The target is aspartate 1-decarboxylase.

Target sequence: MRLKILRAKLHQATVTHAALNYHGSLTIDPELMAAVGLHPYEAVTVGNAATGLRGETYVIPGVPGQGQIELNGAMARLGTVGDRLIIMAFADLEPQELPGFKPRVVILDQHNRILEVIDSPPIERAWVDQTPLVDSLGLPSH

Starting nanobody, numbered sequentially along the chain: QVQLQESGGGLVQAGGSLRLSCAASGNTSRLYLLGWYRQAPGKEREFVAAITRGGETYYADSVKGRFTISRDNAKNTVYLQMNSLKPEDTAVYYCASKVFGYWGQGTQVTVSS

Backbone model:
Amino acid sequence: MRLKILRAKLHQATVTHAALNYHGSLTIDPELMAAVGLHPYEAVTVGNAATGLRGETYVIPGVPGQGQIELNGAMARLGTVGDRLIIMAFADLEPQELPGFKPRVVILDQHNRILEVIDSPPIERAWVDQTPLVDSLGLPSH
Amino acid sequence: QVQLQESGGGLVQAGGSLRLSCAASGNTSRLYLLGWYRQAPGKEREFVAAITRGGETYYADSVKGRFTISRDNAKNTVYLQMNSLKPEDTAVYYCASKVFGYWGQGTQVTVSS
């Protein structure tokens, strides 16, 4: 039995470009990919915080330092420039791989710079030891 | 915080080589990628090369095949080997982590014809 567990999240990524006439993908600045451990061609789930729409695609690296979050092809139907996205990747883990596992999560500002790196507790401590969530403006929530 | 300090700039004739170093100090655990950017007089800063902690490399088209980026994680140091230098490579070179806004002070590279 394998469990699908959150592995990586870019929270509130701001769309920088959307182009319908392109191959379906999501372009991400490689520094952001490295921060959460995303690899080229890795599958991601994308949610648009403004509309509630979501889809699945794969990631491709952009140019480092450009802050790119680009919706390509059919993904361009998911949102427009300036929309804030939640980008997630999941791992399929056997129960014996759960001890010590923790997701890599960052919160982004409107320019796709990192506001906060979330120090998530490992799974066995997550029942009681939670990193505070931030709201849609990047502030801690209650 | 993080401090980034560049070294290795200087004057070199066209066709020559230089090796730049970027030493990182402070709270370096969050330096997932370090990059080199350059700014020529009257121009905007432009991307040159970057390397992740895992060793993945990125290059601007204008420097591919001439520049090589490398990293020594034990020393928290990134190197840029610049070969076959051209006068258009003349710029101040900065080491940076752009997503966190960390920048070095820059090192001047001047390539004479």

All structures and outcomes here come from computational predictions of the binding interface, not from measurements.

## Mutant 1: F100K

It would seem from the prediction that F100K leaves affinity for the target far lower. In the starting design, F100 of the binder's CDR3 rests against target I114 and V117. With lysine there, the complex cannot be modelled with confidence. A charged side chain is probably a poor partner for these hydrophobic residues. The starting design remains the incumbent, the best design so far.

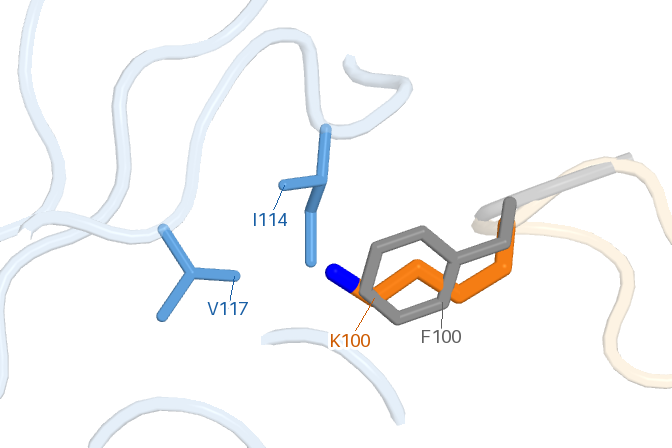
F100K laid onto the earlier design's pose beside target I114 and V117, with the old side chain gray, the new one orange and target residues blue. Only one of the repeated predictions is pictured each time, with dashes for its possible hydrogen bonds; the discussion ignores those that don't recur across predictions.

## Mutant 2: Y32K

Following Y32K, the complex shows impaired binding in the model. Binder Y32, in CDR1, lies against A34 and A35 of a target helix. Lysine keeps these contacts but brings its positive charge close to target R104. Repulsion may contribute, as may the loss of the flat aromatic ring. Y32 stays.

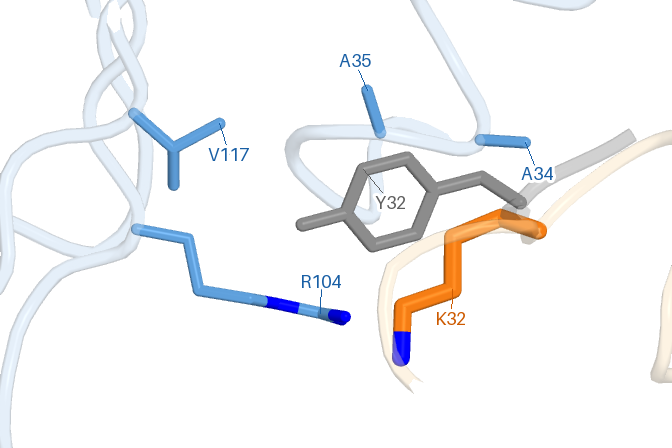
Y32K with target A34, A35, R104 and V117.

## Mutant 3: Y58F

For the Y58F variant, the predicted strength of binding grows. Binder position 58, in CDR2, touches target P30 and P64 with either side chain, so the contacts alone do not explain the gain. The mutation removes only a hydroxyl, and a plain aromatic ring may better suit the nonpolar faces of these prolines. Y58F becomes the incumbent.

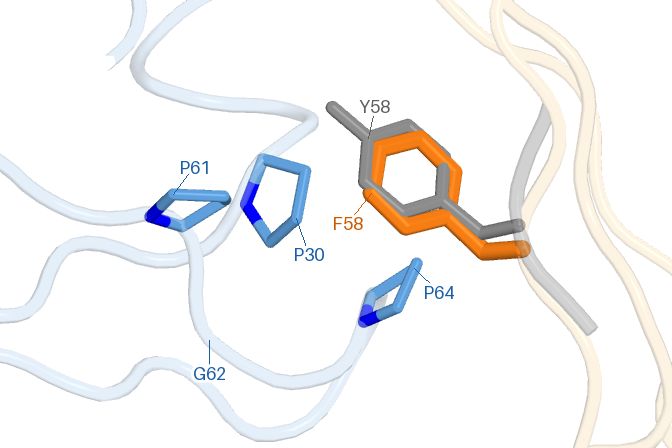
Y58F with target P30, P61, G62 and P64.

## Mutant 4: S97R

The binder with S97R is expected to bind the target far less avidly than the incumbent. Binder S97, in CDR3, hydrogen-bonds to target E31. Arginine might in principle form a salt bridge with that glutamate, yet no reliable binding arrangement emerges. Perhaps its long, charged side chain cannot sit where the serine hydroxyl does. S97 is retained.

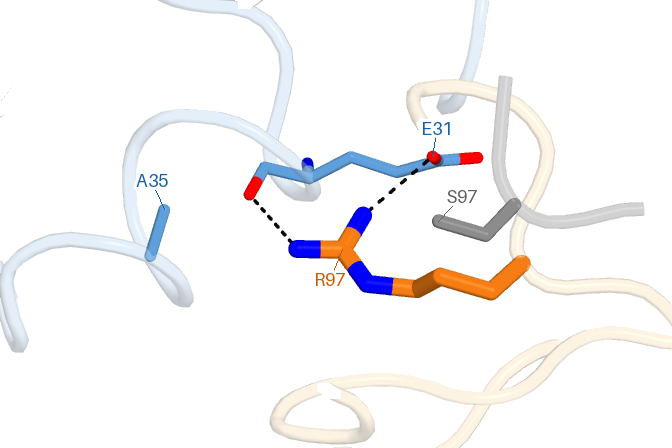
S97R with target E31 and A35.

## Mutant 5: F100L

As a result of F100L, computed affinity increases. Where the binder's phenylalanine reaches both target I114 and V117, leucine touches only I114. The gain therefore does not come from additional partners. A plausible reading is that the smaller side chain fits I114 more comfortably while keeping the hydrophobic character that lysine lacks. The incumbent is now Y58F+F100L.

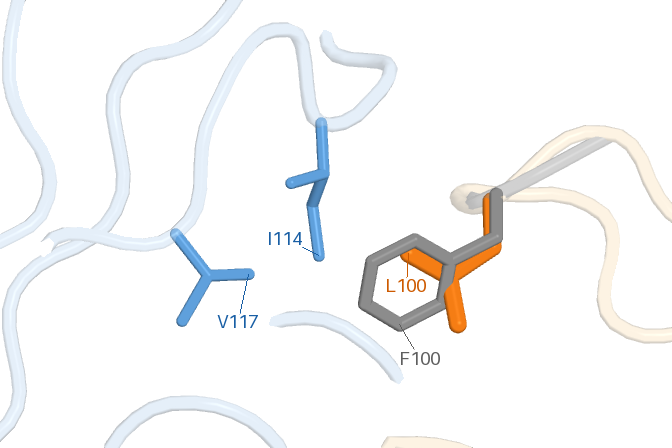
F100L with target I114 and V117.

## Mutant 6: A50T

Under A50T, the interface with the target is predicted to become much weaker. Binder A50, in CDR2, sets its methyl group against target P64, which binder F47 and F58 also touch. The threonine mutant has no dependable placement on the target. This suggests a tight spot around the proline, with little room for a branched side chain. A50 is kept.

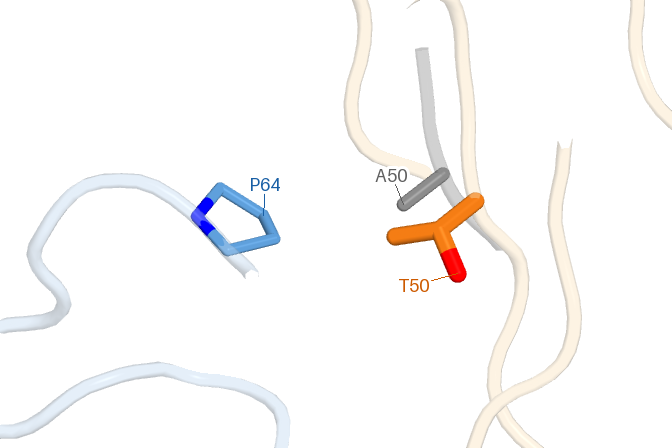
A50T with target P64.

## Mutant 7: Y32M

Y32M would seem to leave modelled affinity lower. Like the binder's tyrosine, methionine contacts target A34 and A35. It is uncharged, so repulsion from target R104 cannot account for both losses at this position. Lysine and methionine are both flexible chains, which suggests that a rigid ring covers these small alanines better. The incumbent is unchanged.

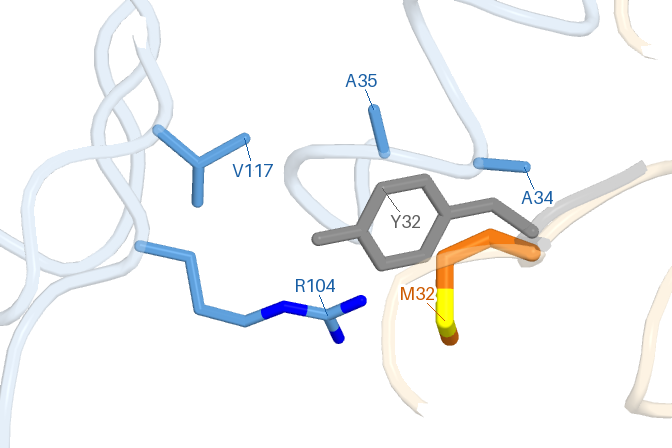
Y32M with target A34, A35, R104 and V117.

## Mutant 8: V99S

Following V99S, the complex shows poorer predicted binding. Binder V99, in CDR3, lies against target E31, L32 and I114, and its backbone hydrogen-bonds to E31 and to the backbone of I114. Serine preserves the backbone bonds and adds a hydrogen bond to E31, but loses touch with L32. The new polar contact apparently does not repay the lost hydrophobic packing. The mutation is dropped.

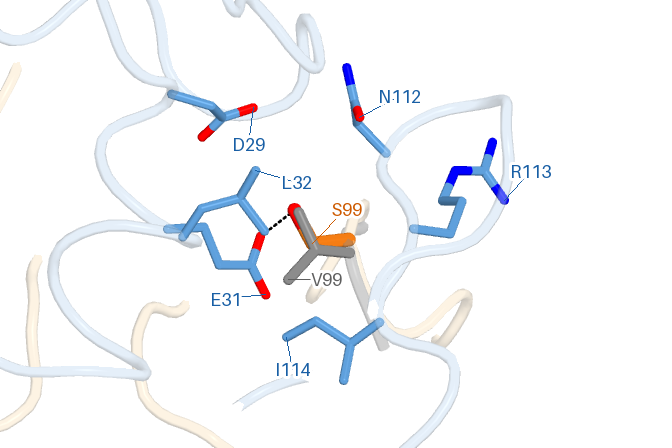
V99S with target D29, E31, L32, N112, R113 and I114.

## Mutant 9: A50W

For the A50W variant, the computed strength of binding shrinks sharply. Tryptophan replaces the binder's small contact with target P64, and the model can no longer place the nanobody with confidence. Aromatic rings often stack well on proline, but they need space to do so. Together with the threonine result, this points to a size limit. Alanine stays.

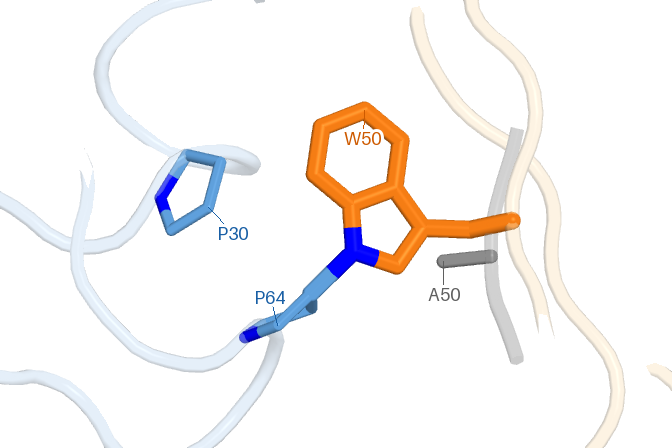
A50W with target P30 and P64.

## Mutant 10: L33I

The L33I binder should, by prediction, bind far less avidly than the incumbent. Binder L33, in CDR1, touches target P30, E31 and P64 in the incumbent. Isoleucine keeps E31 and P64 but loses P30. The side chains are isomers of similar hydrophobicity, so shape is the likely cause: isoleucine branches closer to the backbone and fills the space differently. L33 remains.

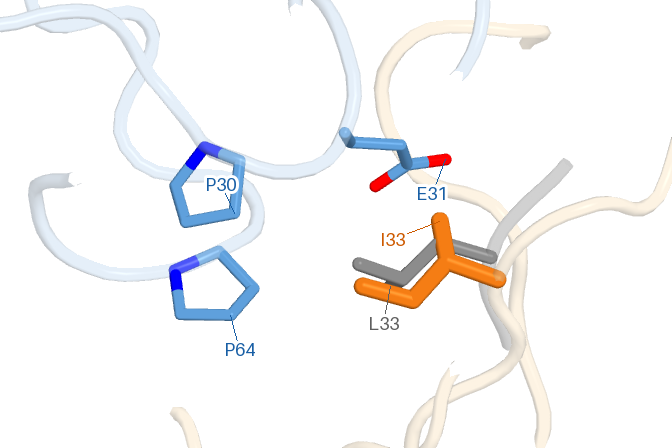
L33I with target P30, E31 and P64.

## Mutant 11: S97G

As a result of S97G, predicted affinity decreases greatly. The hydrogen bond from binder S97 to target E31 disappears, and glycine only grazes that residue. Losing this polar anchor probably matters, and glycine may also loosen the base of CDR3. The incumbent keeps its serine.

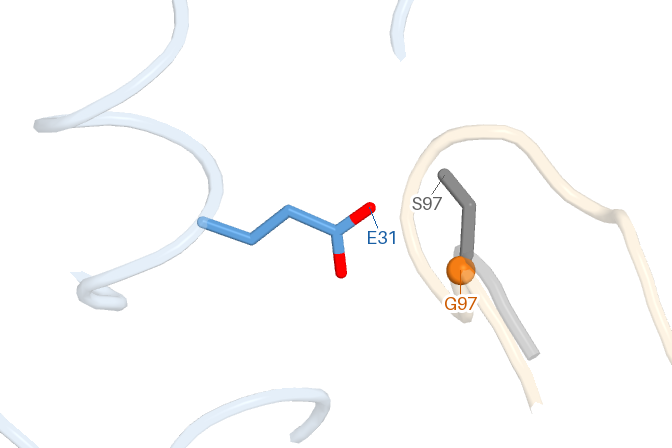
S97G with target E31.

## Mutant 12: L33G

Under L33G, the modelled interface becomes far weaker. Glycine removes the binder side chain that spans target P30, E31 and P64, and the prediction gives no trustworthy complex. An empty space at this junction presumably deprives the interface of central packing. L33G is set aside.

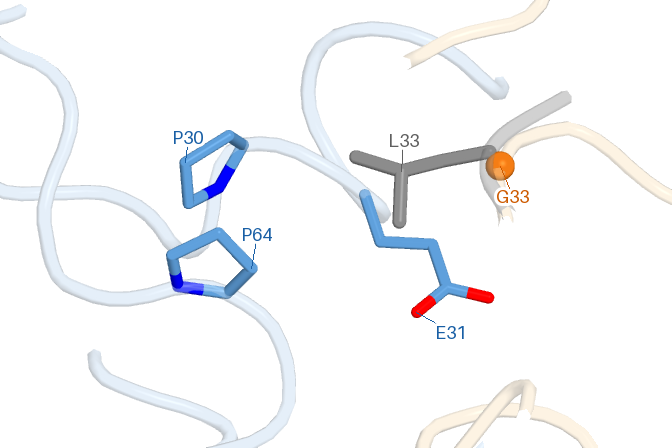
L33G with target P30, E31 and P64.

## Mutant 13: L33Q

It appears that L33Q leaves computed affinity much lower. Glutamine is roughly as large as the binder's leucine, yet the leucine's contacts with target P30, E31 and P64 give way to an uncertain placement. A polar amide is probably ill suited to the space between the prolines. Taken together, the mutants at this position suggest that it needs both leucine's shape and its nonpolar surface, and L33 stays.

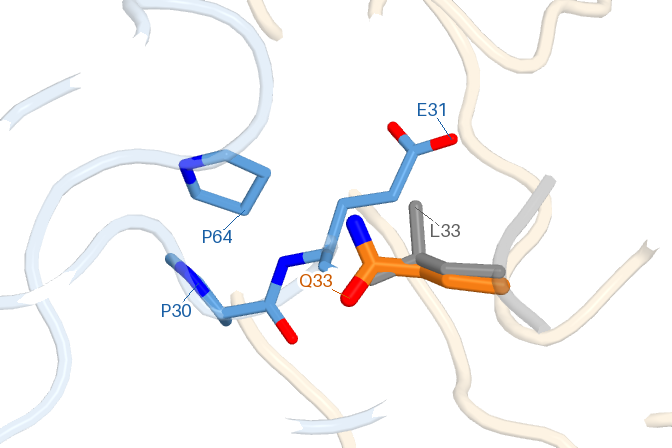
L33Q with target P30, E31 and P64.

## Mutant 14: V99L

Following V99L, the complex shows improved binding in the prediction. Binder L99 retains valine's backbone hydrogen bonds to target E31 and I114, and still lies against E31 and L32. It gives up packing against I114 but reaches target D29, G65 and G67. The longer side chain seems to fill the space between the target's helix and its glycine-rich loop more completely. The incumbent becomes Y58F+V99L+F100L.

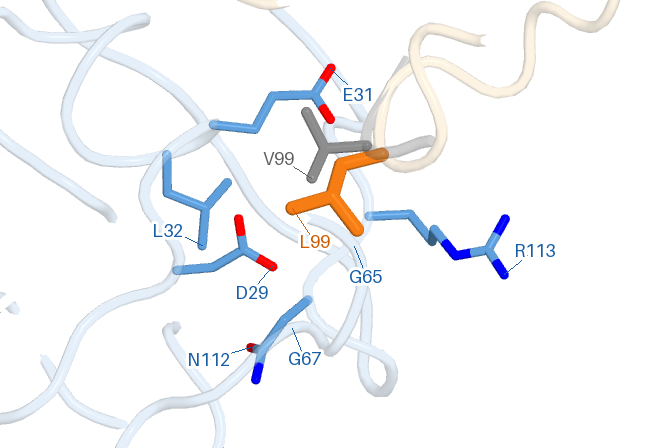
V99L with target D29, E31, L32, G65, G67, N112 and R113.

## Mutant 15: L99Y

For the L99Y variant, the expected strength of binding falls steeply. Binder L99 nestles among target D29, E31, L32, G65 and G67, whereas tyrosine yields no convincing bound structure. The ring likely overfills this recess and may disturb the backbone bonds to target E31 and I114. Leucine is kept.

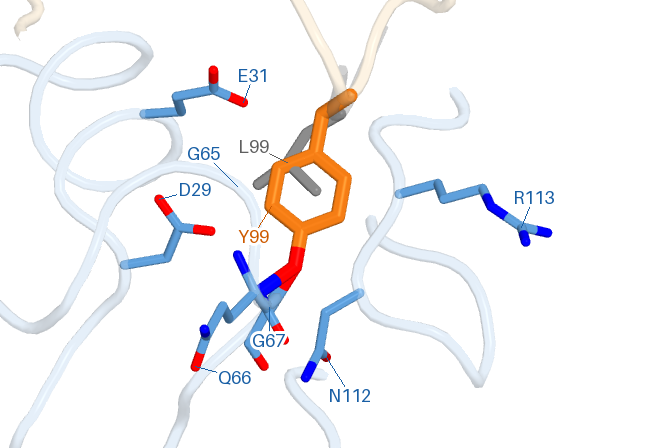
L99Y with target D29, E31, G65, Q66, G67, N112 and R113.

## Mutant 16: S97Y

The binder with S97Y is predicted to bind about as avidly as the incumbent. In place of serine's hydrogen bond to target E31, binder Y97 rests against E31 and hydrogen-bonds to the backbone of target E31 and A35.

The surrounding interface shifts too. Binder Y37 gains a hydrogen bond to target E31, binder Y32 reaches target R104, and binder L33 meets target A34. Meanwhile, binder L33 loses target P30 and P64, and binder F47 loses target V63. These gains and losses seem to cancel. Since tyrosine is tolerated, bulk alone cannot explain the arginine result, and a hydroxyl able to bond near E31 may be what counts. The incumbent retains S97.

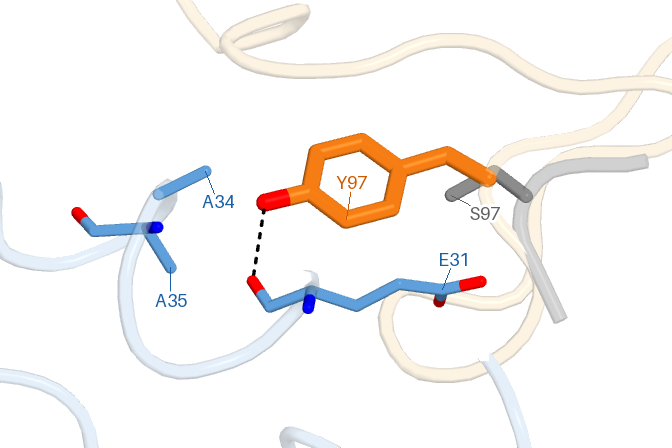
S97Y with target E31, A34 and A35.

## The resulting design

The best design overall is Y58F+V99L+F100L. Its interface is modelled with confidence, and it is predicted to bind far better than the starting nanobody.

Final sequence: QVQLQESGGGLVQAGGSLRLSCAASGNTSRLYLLGWYRQAPGKEREFVAAITRGGETFYADSVKGRFTISRDNAKNTVYLQMNSLKPEDTAVYYCASKLLGYWGQGTQVTVSS

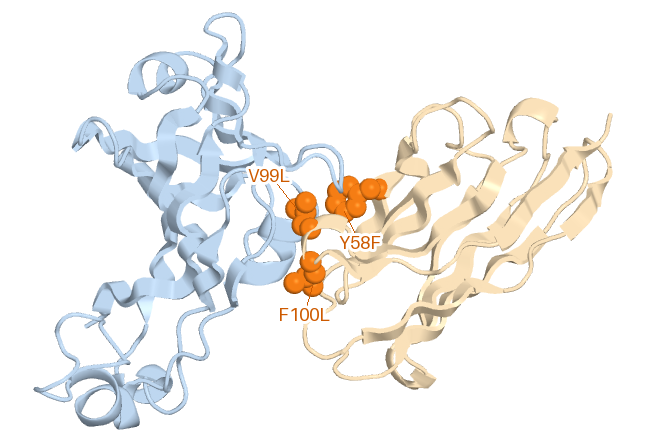
The whole final complex, with the target pale blue, the binder pale orange and the side chains changed by Y58F+V99L+F100L as orange spheres.

## What this target wants

Around target P30 and P64, the predictions favor closely fitted nonpolar side chains on the binder: leucine at 33, a small alanine at 50 and phenylalanine at 58. The binder's framework contributes here as well, with F47 against target V63 and P64, and Y37 hydrogen-bonded to the backbone of P64. Neither framework position is tested by mutation.

Target E31 appears to be the main polar anchor, engaged by the backbone of binder K98 and L99 and by the side chain at 97, where serine and tyrosine fare about equally. The predictions favor leucine at binder 99, between target L32 and the G65 loop, and again at binder 100, against target I114. Over target A34 and A35, they prefer tyrosine at binder 32 to either flexible chain tried.

On the binder, the predictions argue against positive charge at 32, 97 or 100, and against added bulk at 50. They also disfavor glycine at 33 or 97, isoleucine or glutamine at 33, and serine or tyrosine at 99. The changes they reward are modest ones that refine nonpolar packing while preserving the hydrogen bonds to target E31 and I114.